# Nanobody variants against a helical face of S-adenosylmethionine decarboxylase

A glutamate flanked by the hydrophobic side chains of a helix sits at the centre of this site on the target, the S-adenosylmethionine decarboxylase proenzyme from Weeksellaceae. All structures here, and all judgments of whether an edit strengthens, weakens or preserves binding, are computed rather than measured.

Target sequence: MNPLSSKGLHILLTLETESEDLLLDSKGFLMFTEEILKTREVEIVGVTNHIFENNSFTSAVILKESHLCIHTWPEFKQLTFDVFLCNYTQDNTEKVEQIADEVVQYFKANTIQKHKIYR

Starting nanobody: EVQLVESGGGLVQPGRSLTLSCAASGFTVSDYVMGWYRQAPGKQRELVAAIGKNFLVYIDSVRGRFTISRDNAKNSIYLQMNSLRPEDTALYYCARKDYNVGLVYSTEYWGQGTQVTVSS

A model of the two together, with the target as the first chain:
Amino acid sequence: MNPLSSKGLHILLTLETESEDLLLDSKGFLMFTEEILKTREVEIVGVTNHIFENNSFTSAVILKESHLCIHTWPEFKQLTFDVFLCNYTQDNTEKVEQIADEVVQYFKANTIQKHKIYR
Amino acid sequence: EVQLVESGGGLVQPGRSLTLSCAASGFTVSDYVMGWYRQAPGKQRELVAAIGKNFLVYIDSVRGRFTISRDNAKNSIYLQMNSLRPEDTALYYCARKDYNVGLVYSTEYWGQGTQVTVSS
């Protein structure tokens, strides 16, 4: 372990879920996201959200120290998600893992792909 | 008029339990994300737990000990606090969270708070 490493953890997920209603609810996802970030003192500084004709959505959440993004694919019962926090002032590795785990639990999802990248 | 009335606080010994209640009026609790916050002396107010349509959220220090719940018939939310510790001592607030759809920043409507003190 190197507690002084400047590299941050970036987790990328491809998930599948039978909870199709959640894949169509960008407002619900963004409210959930604010709460799980707030419990971890991760500050949101901006949000861009787009809802497509089939009510799938893409959201990009700008964080003080990086970002998190989601895109839902209701036609495949899947979503892609990623979260990245820089390790500028503190080691955020555990927060990244916890946020990703919360998203998996929120969607009641099975993980199809998971990639962990240190950058 | 939006009102939130907290109750159930008190002085308890470590390891004991309390249930906080928040009665809401002027809106329907199931239409909103509702939360319990706390403020210890000399510290900023912090989120403890939140309940939404499809989620429950807790800070790590209370996970497994506290349970947030909602009773739609009584238009109320609750915080069951088990295994209380001295660091749980704080003024506890019920809050309704209003979200801006294009911007995730919530604003909060607050109750008056109910004091929880955990000491020997």
């Amino acid at each position: 372990m190197n507690p002084l490493s400047s590299k941050g953890l970036h987790i990328l997920l491809t998930l599948e879920t039978e909870s199709e209603d959640l894949l169509l609810d960008s407002k619900g996802f963004l409210m959930f996201t604010e709460e799980i970030l707030k419990t971890r003192e991760v500050e949101i500084v901006g949000v861009t959200n787009h809802i497509f004709e089939n009510n799938s959505f893409t959201s990009a959440v700008i964080l003080k120290e990086s970002h998190l993004c989601i895109h839902t694919w209701p036609e495949f019962k899947q979503l892609t998600f990623d979260v990245f926090l820089c390790n500028y002032t503190q080691d955020n590795t555990e927060k990244v893992e916890q946020i990703a785990d919360e998203v998996v639990q929120y969607f009641k999802a099975n993980t199809i792909q998971k990639h962990k990248i240190y950058r | 008029e939006v009102q939130l009335v907290e109750s159930g606080g008190g002085l308890v010994q470590p390891g004991r339990s309390l249930t906080l209640s928040c009665a809401a009026s002027g809106f329907t609790v199931s239409d909103y994300v509702m939360g319990w916050y706390r403020q210890a002396p000399g510290k900023q107010r912090e989120l403890v737990a939140a309940i939404g349509k499809n989620f429950l959220v807790y800070i790590d220090s209370v996970r497994g000990r506290f349970t947030i719940s909602r009773d739609n018939a009584k238009n109320s939310i609750y915080l069951q606090m088990n295994s209380l510790r001295p660091e749980d001592t704080a003024l506890y607030y019920c809050a309704r969270k209003d979200y801006n759809v294009g911007l995730v920043y919530s604003t909060e409507y607050w109750g008056q708070g109910t004091q929880v003190t955990v000491s020997s």

Residues are numbered sequentially along each chain, without an antibody numbering scheme. The central glutamate is target E35, and the binder approaches its helix with all three CDR loops and part of the framework. Each trial edits the template, meaning the best binder so far.

## The CDR3 tip and the CDR2 aromatic contact

Trial 1 makes L103->G in CDR3, where the leucine has no lasting contact with the target. Predicted binding is essentially unchanged, and the template is kept. The glycine only grazes target V47, so the leucine side chain seems dispensable here.

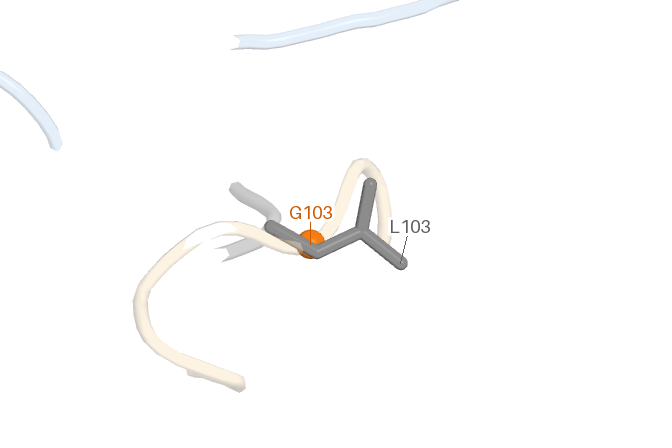
L103->G, with the old side chain gray and the new residue orange; target residues, blue in close-ups, are too distant to appear. Dashes in these pictures mark polar contacts in a single prediction; the text counts only contacts that most of the models share.

Trial 2 makes F55->V in CDR2, replacing a ring that rests against target M31, F32, E35 and Y106. Computed binding goes down sharply. The variant has no reliable pose, probably because a short, branched valine cannot cover this largely hydrophobic patch.

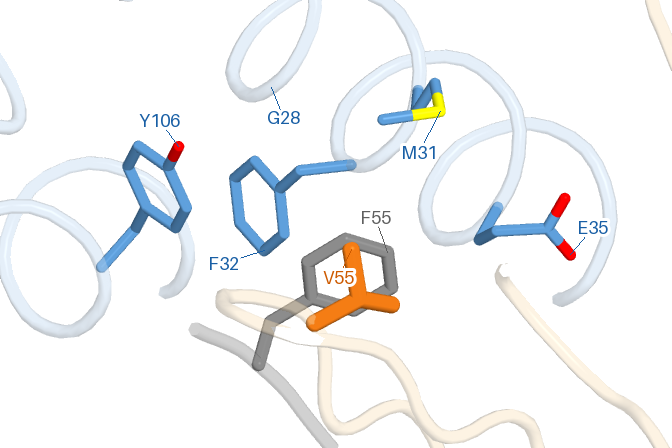
F55->V laid onto the template's pose, with target G28, M31, F32, E35 and Y106.

Trial 3 makes G102->Q at a CDR3 glycine that just brushes target V47. The variant scores level with the template and is not kept. The glutamine finds no steady partner, which may explain why the added side chain makes little difference.

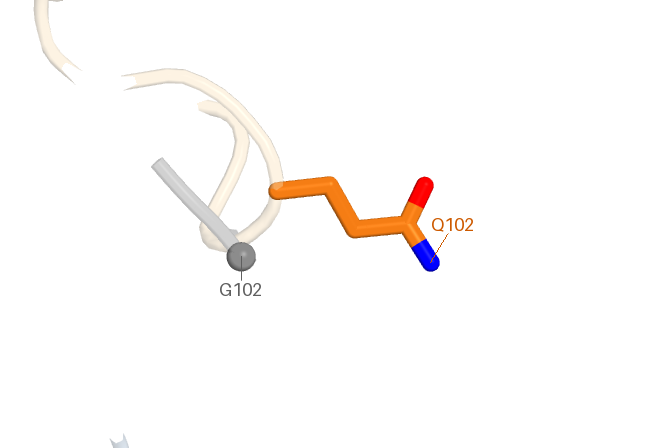
G102->Q, with no target residue near enough to draw.

Trial 4 makes Y105->L in CDR3, where the tyrosine lightly touches target E34. Predicted binding stays about the same, as does the template. The leucine packs against target E34, I44 and V47, but binder S106 loses its hydrogen bond to target K38. The gain and loss may cancel.

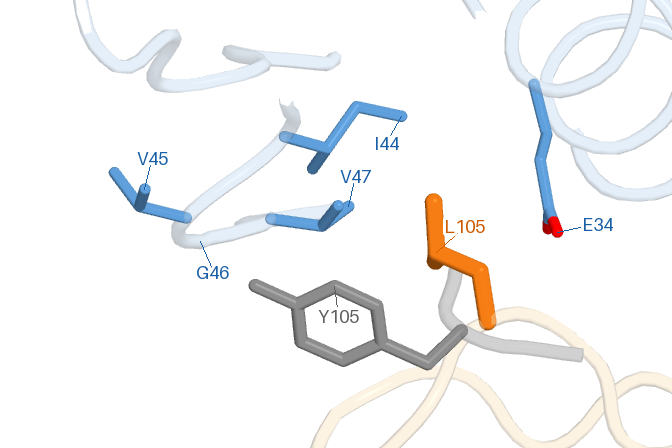
Y105->L beside target E34, I44, V45, G46 and V47.

Trial 5 makes G102->D, again at the glycine that brushes target V47. The edit is predicted to stabilize the complex and enters the template. The aspartate makes no persistent contact, so direct interactions do not explain the gain. Since glutamine makes no difference here, the negative charge may matter, perhaps by influencing the loop's shape.

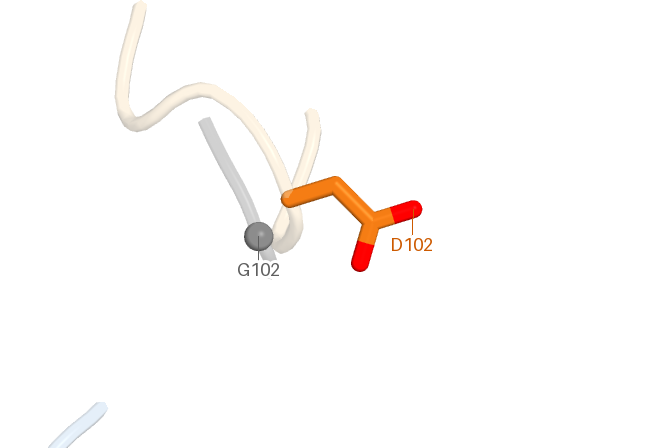
G102->D, with no target residue within drawing range.

## Around target E34, E35 and K38

Trial 6 combines K97->L and Y105->R in CDR3. The lysine lies against target E35 and forms a salt bridge with it, though close to the like charge of target K38; the tyrosine now makes a backbone hydrogen bond to target E34. Predicted binding is weaker. The leucine scarcely reaches E35, while the arginine takes up both the salt bridge and the proximity to K38. Binder L47, A50 and V104 lose packing contacts, and binder L103 gains one with target L30. A relocated salt bridge may be a poor substitute for the original, but the two edits cannot be separated.

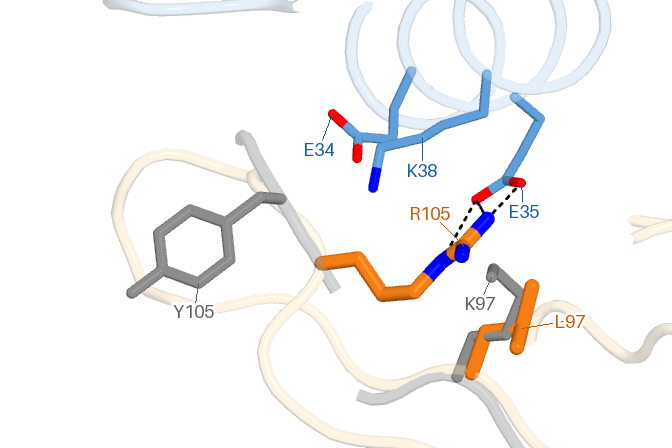
K97->L and Y105->R with target E34, E35 and K38.

Trial 7 makes S106->R in CDR3. The serine hydrogen-bonds to target E34 and K38, and its backbone also bonds to E34. The variant scores below the template. The arginine packs against E34 and forms a salt bridge with it, and binder L103 gains contact with target L30. An exposed ion pair apparently does not repay the loss of a small hydroxyl that can engage both an acid and a base.

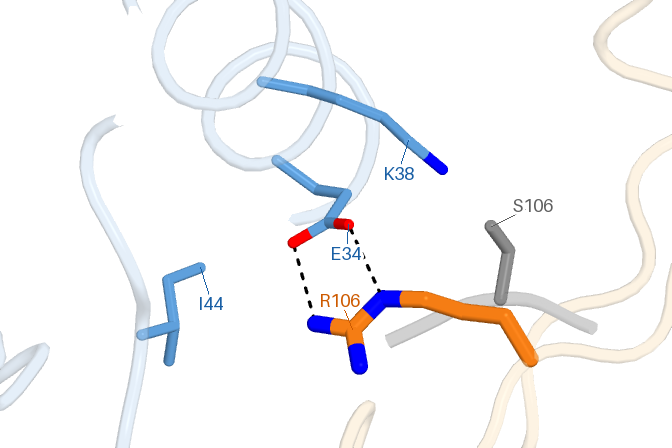
S106->R with target E34, K38 and I44.

Trial 8 makes V33->I in CDR1, where the valine sits against target M31 and E35. The edit is predicted to destabilize the complex severely. No dependable pose emerges. Isoleucine is only one carbon larger, which suggests that there is little spare room against the helix.

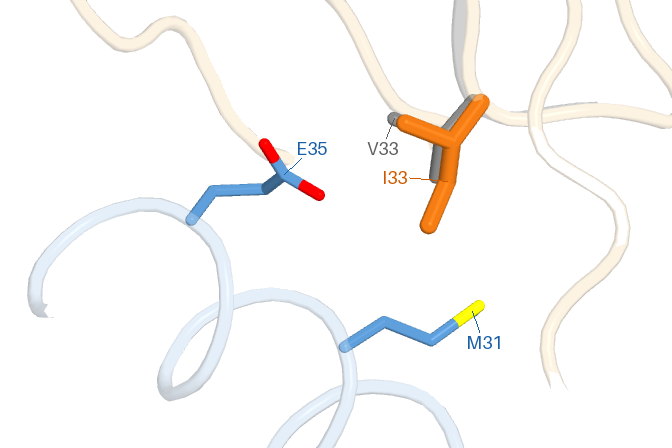
V33->I laid onto the template's pose, beside target M31 and E35.

Trial 9 makes V57->Q in CDR2, at a valine nestled among target F32, E35, I36 and T39. Predicted binding is far weaker, and the binder cannot be placed with confidence. A longer, polar side chain probably fits this mostly nonpolar surface badly, since burying an amide is costly without hydrogen-bond partners.

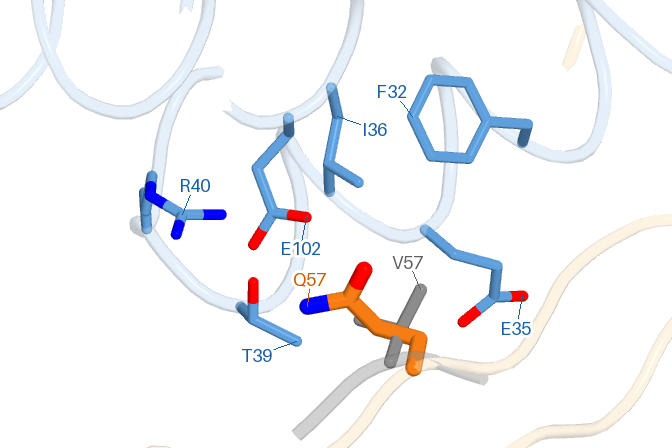
V57->Q with target F32, E35, I36, T39, R40 and E102.

Trial 10 pairs Y99->F with E108->K in CDR3. The tyrosine lies across target M31 and E34 and hydrogen-bonds to target E35, while the glutamate forms a salt bridge with target K38. Computed binding drops steeply, leaving the pose uncertain. One edit removes a hydroxyl and the other turns an attractive charge into a repulsive one; either or both could be responsible.

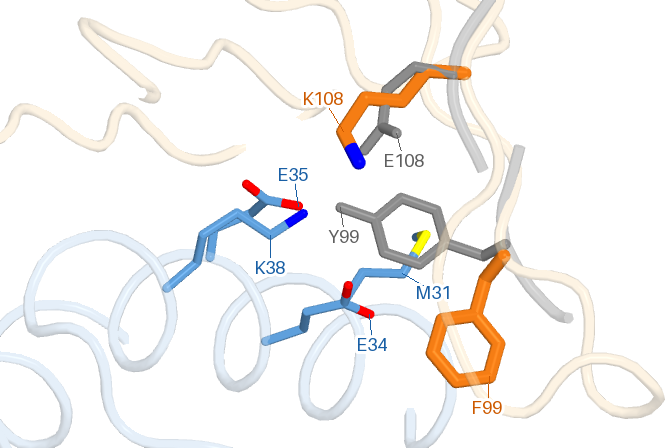
Y99->F and E108->K laid onto the template's pose, with target M31, E34, E35 and K38.

Trial 11 makes N100->D at a CDR3 position with no stable target contact. Computed binding holds about steady, and the edit is not carried forward. The aspartate also finds no partner, so added negative charge does not seem to help everywhere in this loop.

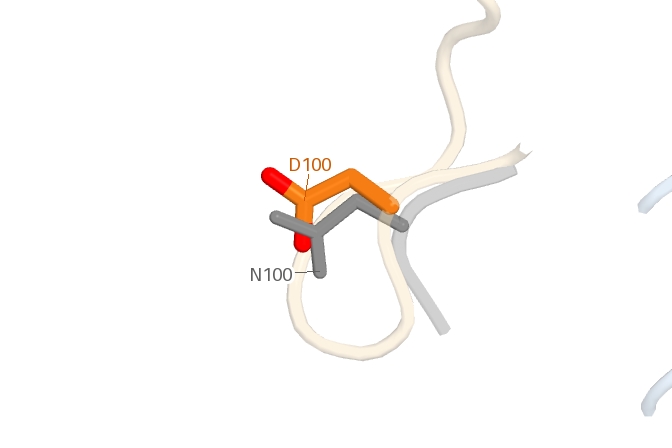
N100->D, with no target residue close enough to show.

Trial 12 makes Y99->T, replacing the tyrosine that covers target M31 and E34 and bonds to target E35. The variant scores far below the template and has no trustworthy pose. Threonine retains a hydroxyl, but is probably too short to reproduce either the hydrogen bond or the ring's packing.

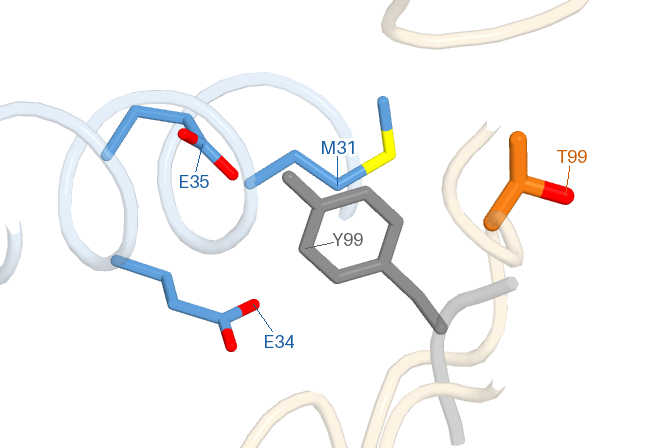
Y99->T with target M31, E34 and E35.

## CDR2 along the helix

Trial 13 makes I59->L, where the isoleucine leans on target T39. Computed binding goes up, and the edit joins the template. The leucine keeps that contact while its surroundings shift. Binder L47 gains packing with target E35, binder V57 loses its contact with T39, and binder D60 forms a salt bridge with target R40, though near the like charge of target E102. The different branching may let this side of the nanobody settle more favorably.

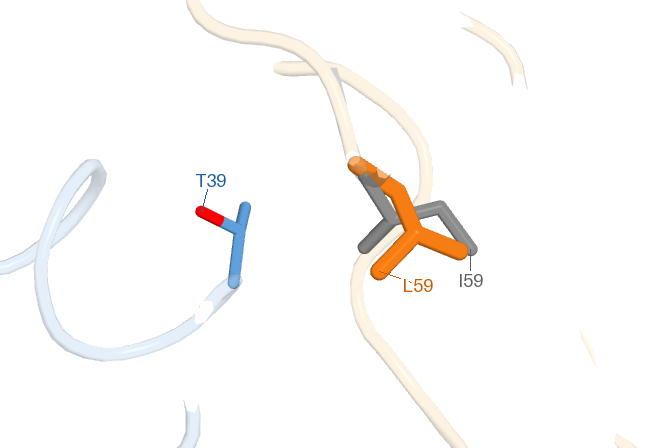
I59->L beside target T39.

Trial 14 makes F55->Y, adding a hydroxyl to the ring that contacts target M31, F32, E35 and Y106. Predicted binding is much weaker. The tyrosine retains only target F32 and Y106, and binder A50 loses its packing against E35. The snug, nonpolar site probably cannot take the hydroxyl without displacing the ring. Together with the valine result, this points to a need for both the size and the nonpolar character of phenylalanine.

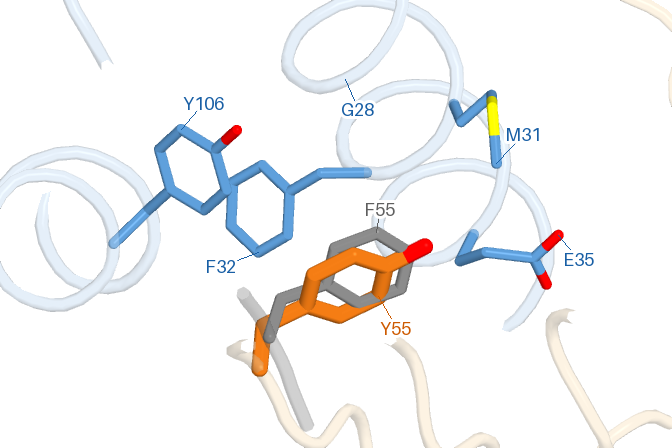
F55->Y with target G28, M31, F32, E35 and Y106.

## Around target M31 and the neighboring strand

Trial 15 combines V101->E and L103->G in CDR3. The valine has no steady contact, while the leucine in this template rests on target K27 and L30. Predicted binding is far stronger, and both edits enter the template. The glutamate only grazes K27, but the glycine makes a backbone-to-backbone hydrogen bond with target M31. Binder Y105 gains a backbone hydrogen bond to target E34, packing against target I44 and a hydrogen bond to the backbone of target G46. Binder L47 loses contact with target K38.

Glycine's flexibility may let the loop lie closer to the target, with the glutamate adding some attraction toward K27. However, L103->G alone makes little difference on the starting design and V101->E is not tested alone, so neither edit can take sole credit.

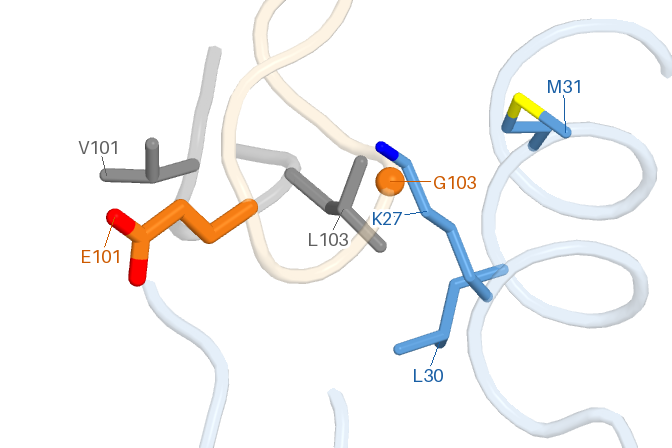
V101->E and L103->G with target K27, L30 and M31.

Trial 16 makes Y99->E at the tyrosine contacting target M31, E34 and E35. The edit is predicted to destabilize the complex greatly. The glutamate lies against target K27 instead, and binder G103 and Y105 lose their hydrogen bonds to the target, although binder Y37 gains one to target K38. Repulsion from the two target glutamates may contribute, but the result with threonine suggests that losing the tyrosine is costly in itself.

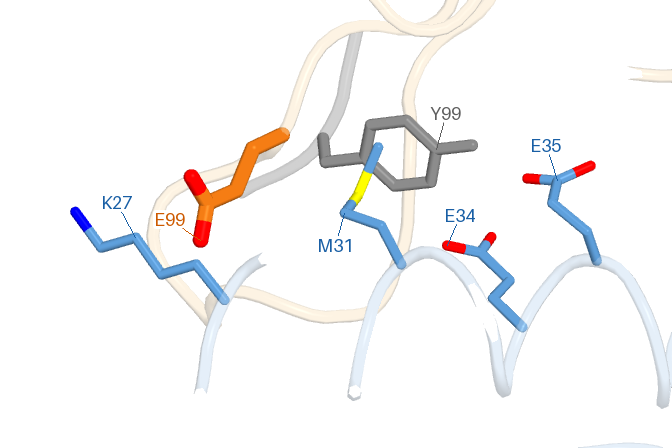
Y99->E with target K27, M31, E34 and E35.

Trial 17 pairs Y99->R with S106->Y, replacing the same tyrosine and the serine that bonds to target E34 and K38. The variant scores far below the template, with no reliable placement. A positive charge at position 99 does not secure this pair of edits a fit beside the target's glutamates. Both positions are sensitive to single edits, so both may contribute.

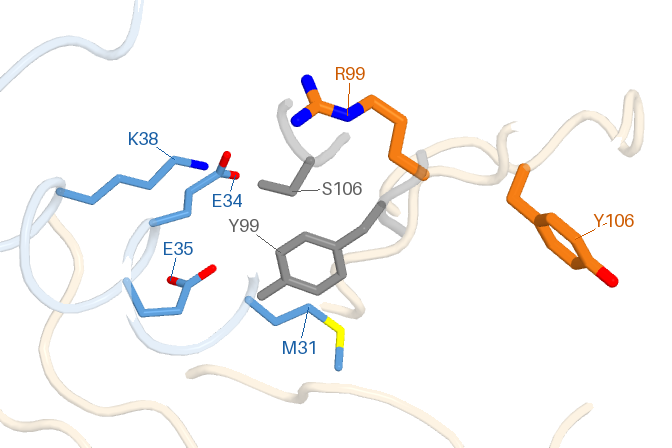
Y99->R and S106->Y laid onto the template's pose, with target M31, E34, E35 and K38.

Trial 18 combines F55->R and D102->S. The phenylalanine sits among target M31, F32, E35 and Y106, and the aspartate now skims target S26, K27, L30 and N49. Computed binding goes down markedly, and the pose is unresolved. A charge in the hydrophobic patch is a plausible cause, given the other edits at position 55, but losing the aspartate may add to the cost.

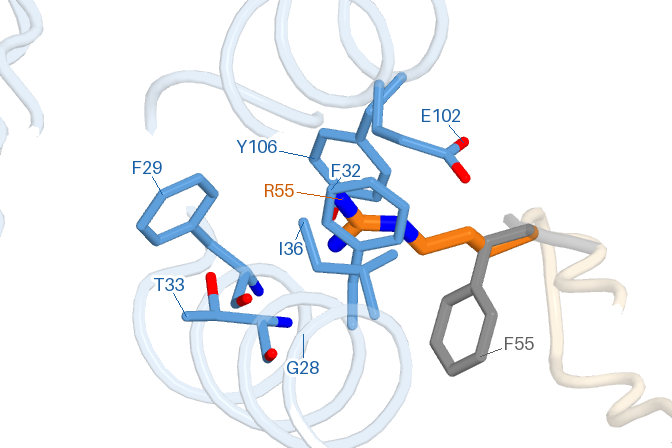
F55->R laid onto the template's pose, with target residues including G28, F32, I36 and Y106.

Trial 19 makes V104->H in CDR3, where the valine meets target V47 on the strand. Predicted binding is weaker. The histidine still contacts V47 and binder L47 regains target K38, but binder Y105 loses its contacts with target I44 and G46. The larger, more polar ring may disturb its neighbor's seating.

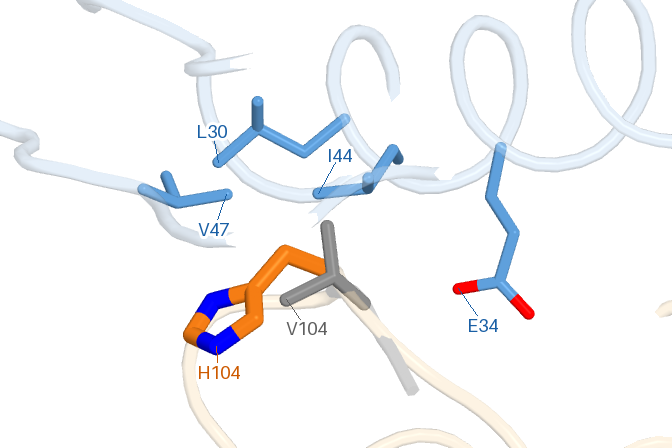
V104->H with target L30, E34, I44 and V47.

## The whole interface

The best design is the template from trial 15, carrying I59->L, V101->E, G102->D and L103->G. It scores far above the start, and its interface is predicted with confidence.

Final nanobody: EVQLVESGGGLVQPGRSLTLSCAASGFTVSDYVMGWYRQAPGKQRELVAAIGKNFLVYLDSVRGRFTISRDNAKNSIYLQMNSLRPEDTALYYCARKDYNEDGVYSTEYWGQGTQVTVSS

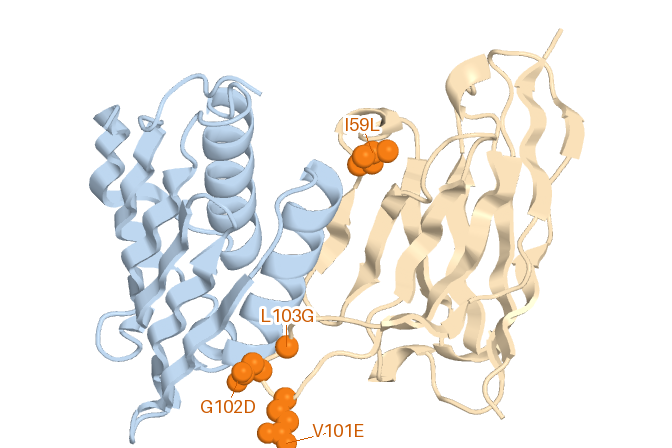
The final complex, with the target pale blue, the binder pale orange and the side chains that differ from the start as orange spheres.

The predictions favor closely fitted nonpolar side chains along the target helix: phenylalanine at binder position 55, valines at 33 and 57, and leucine over isoleucine at 59. Around target E34, E35 and K38, they favor tyrosine at binder position 99 and a small hydrogen-bonding serine at 106. Binder K97 and E108 supply complementary charges, though neither is edited alone. At the CDR3 tip, the preferred combination is acidic residues at 101 and 102, glycine at 103 and a compact valine at 104, with binder Y105 reaching the target strand.

The predictions argue against extra bulk at binder positions 33, 104 and 106, against smaller or more polar replacements at 55, against a long polar side chain at 57, and against giving up the tyrosine at 99. Where the binder already fits closely against this helix, even one added carbon or hydroxyl can sharply weaken predicted binding.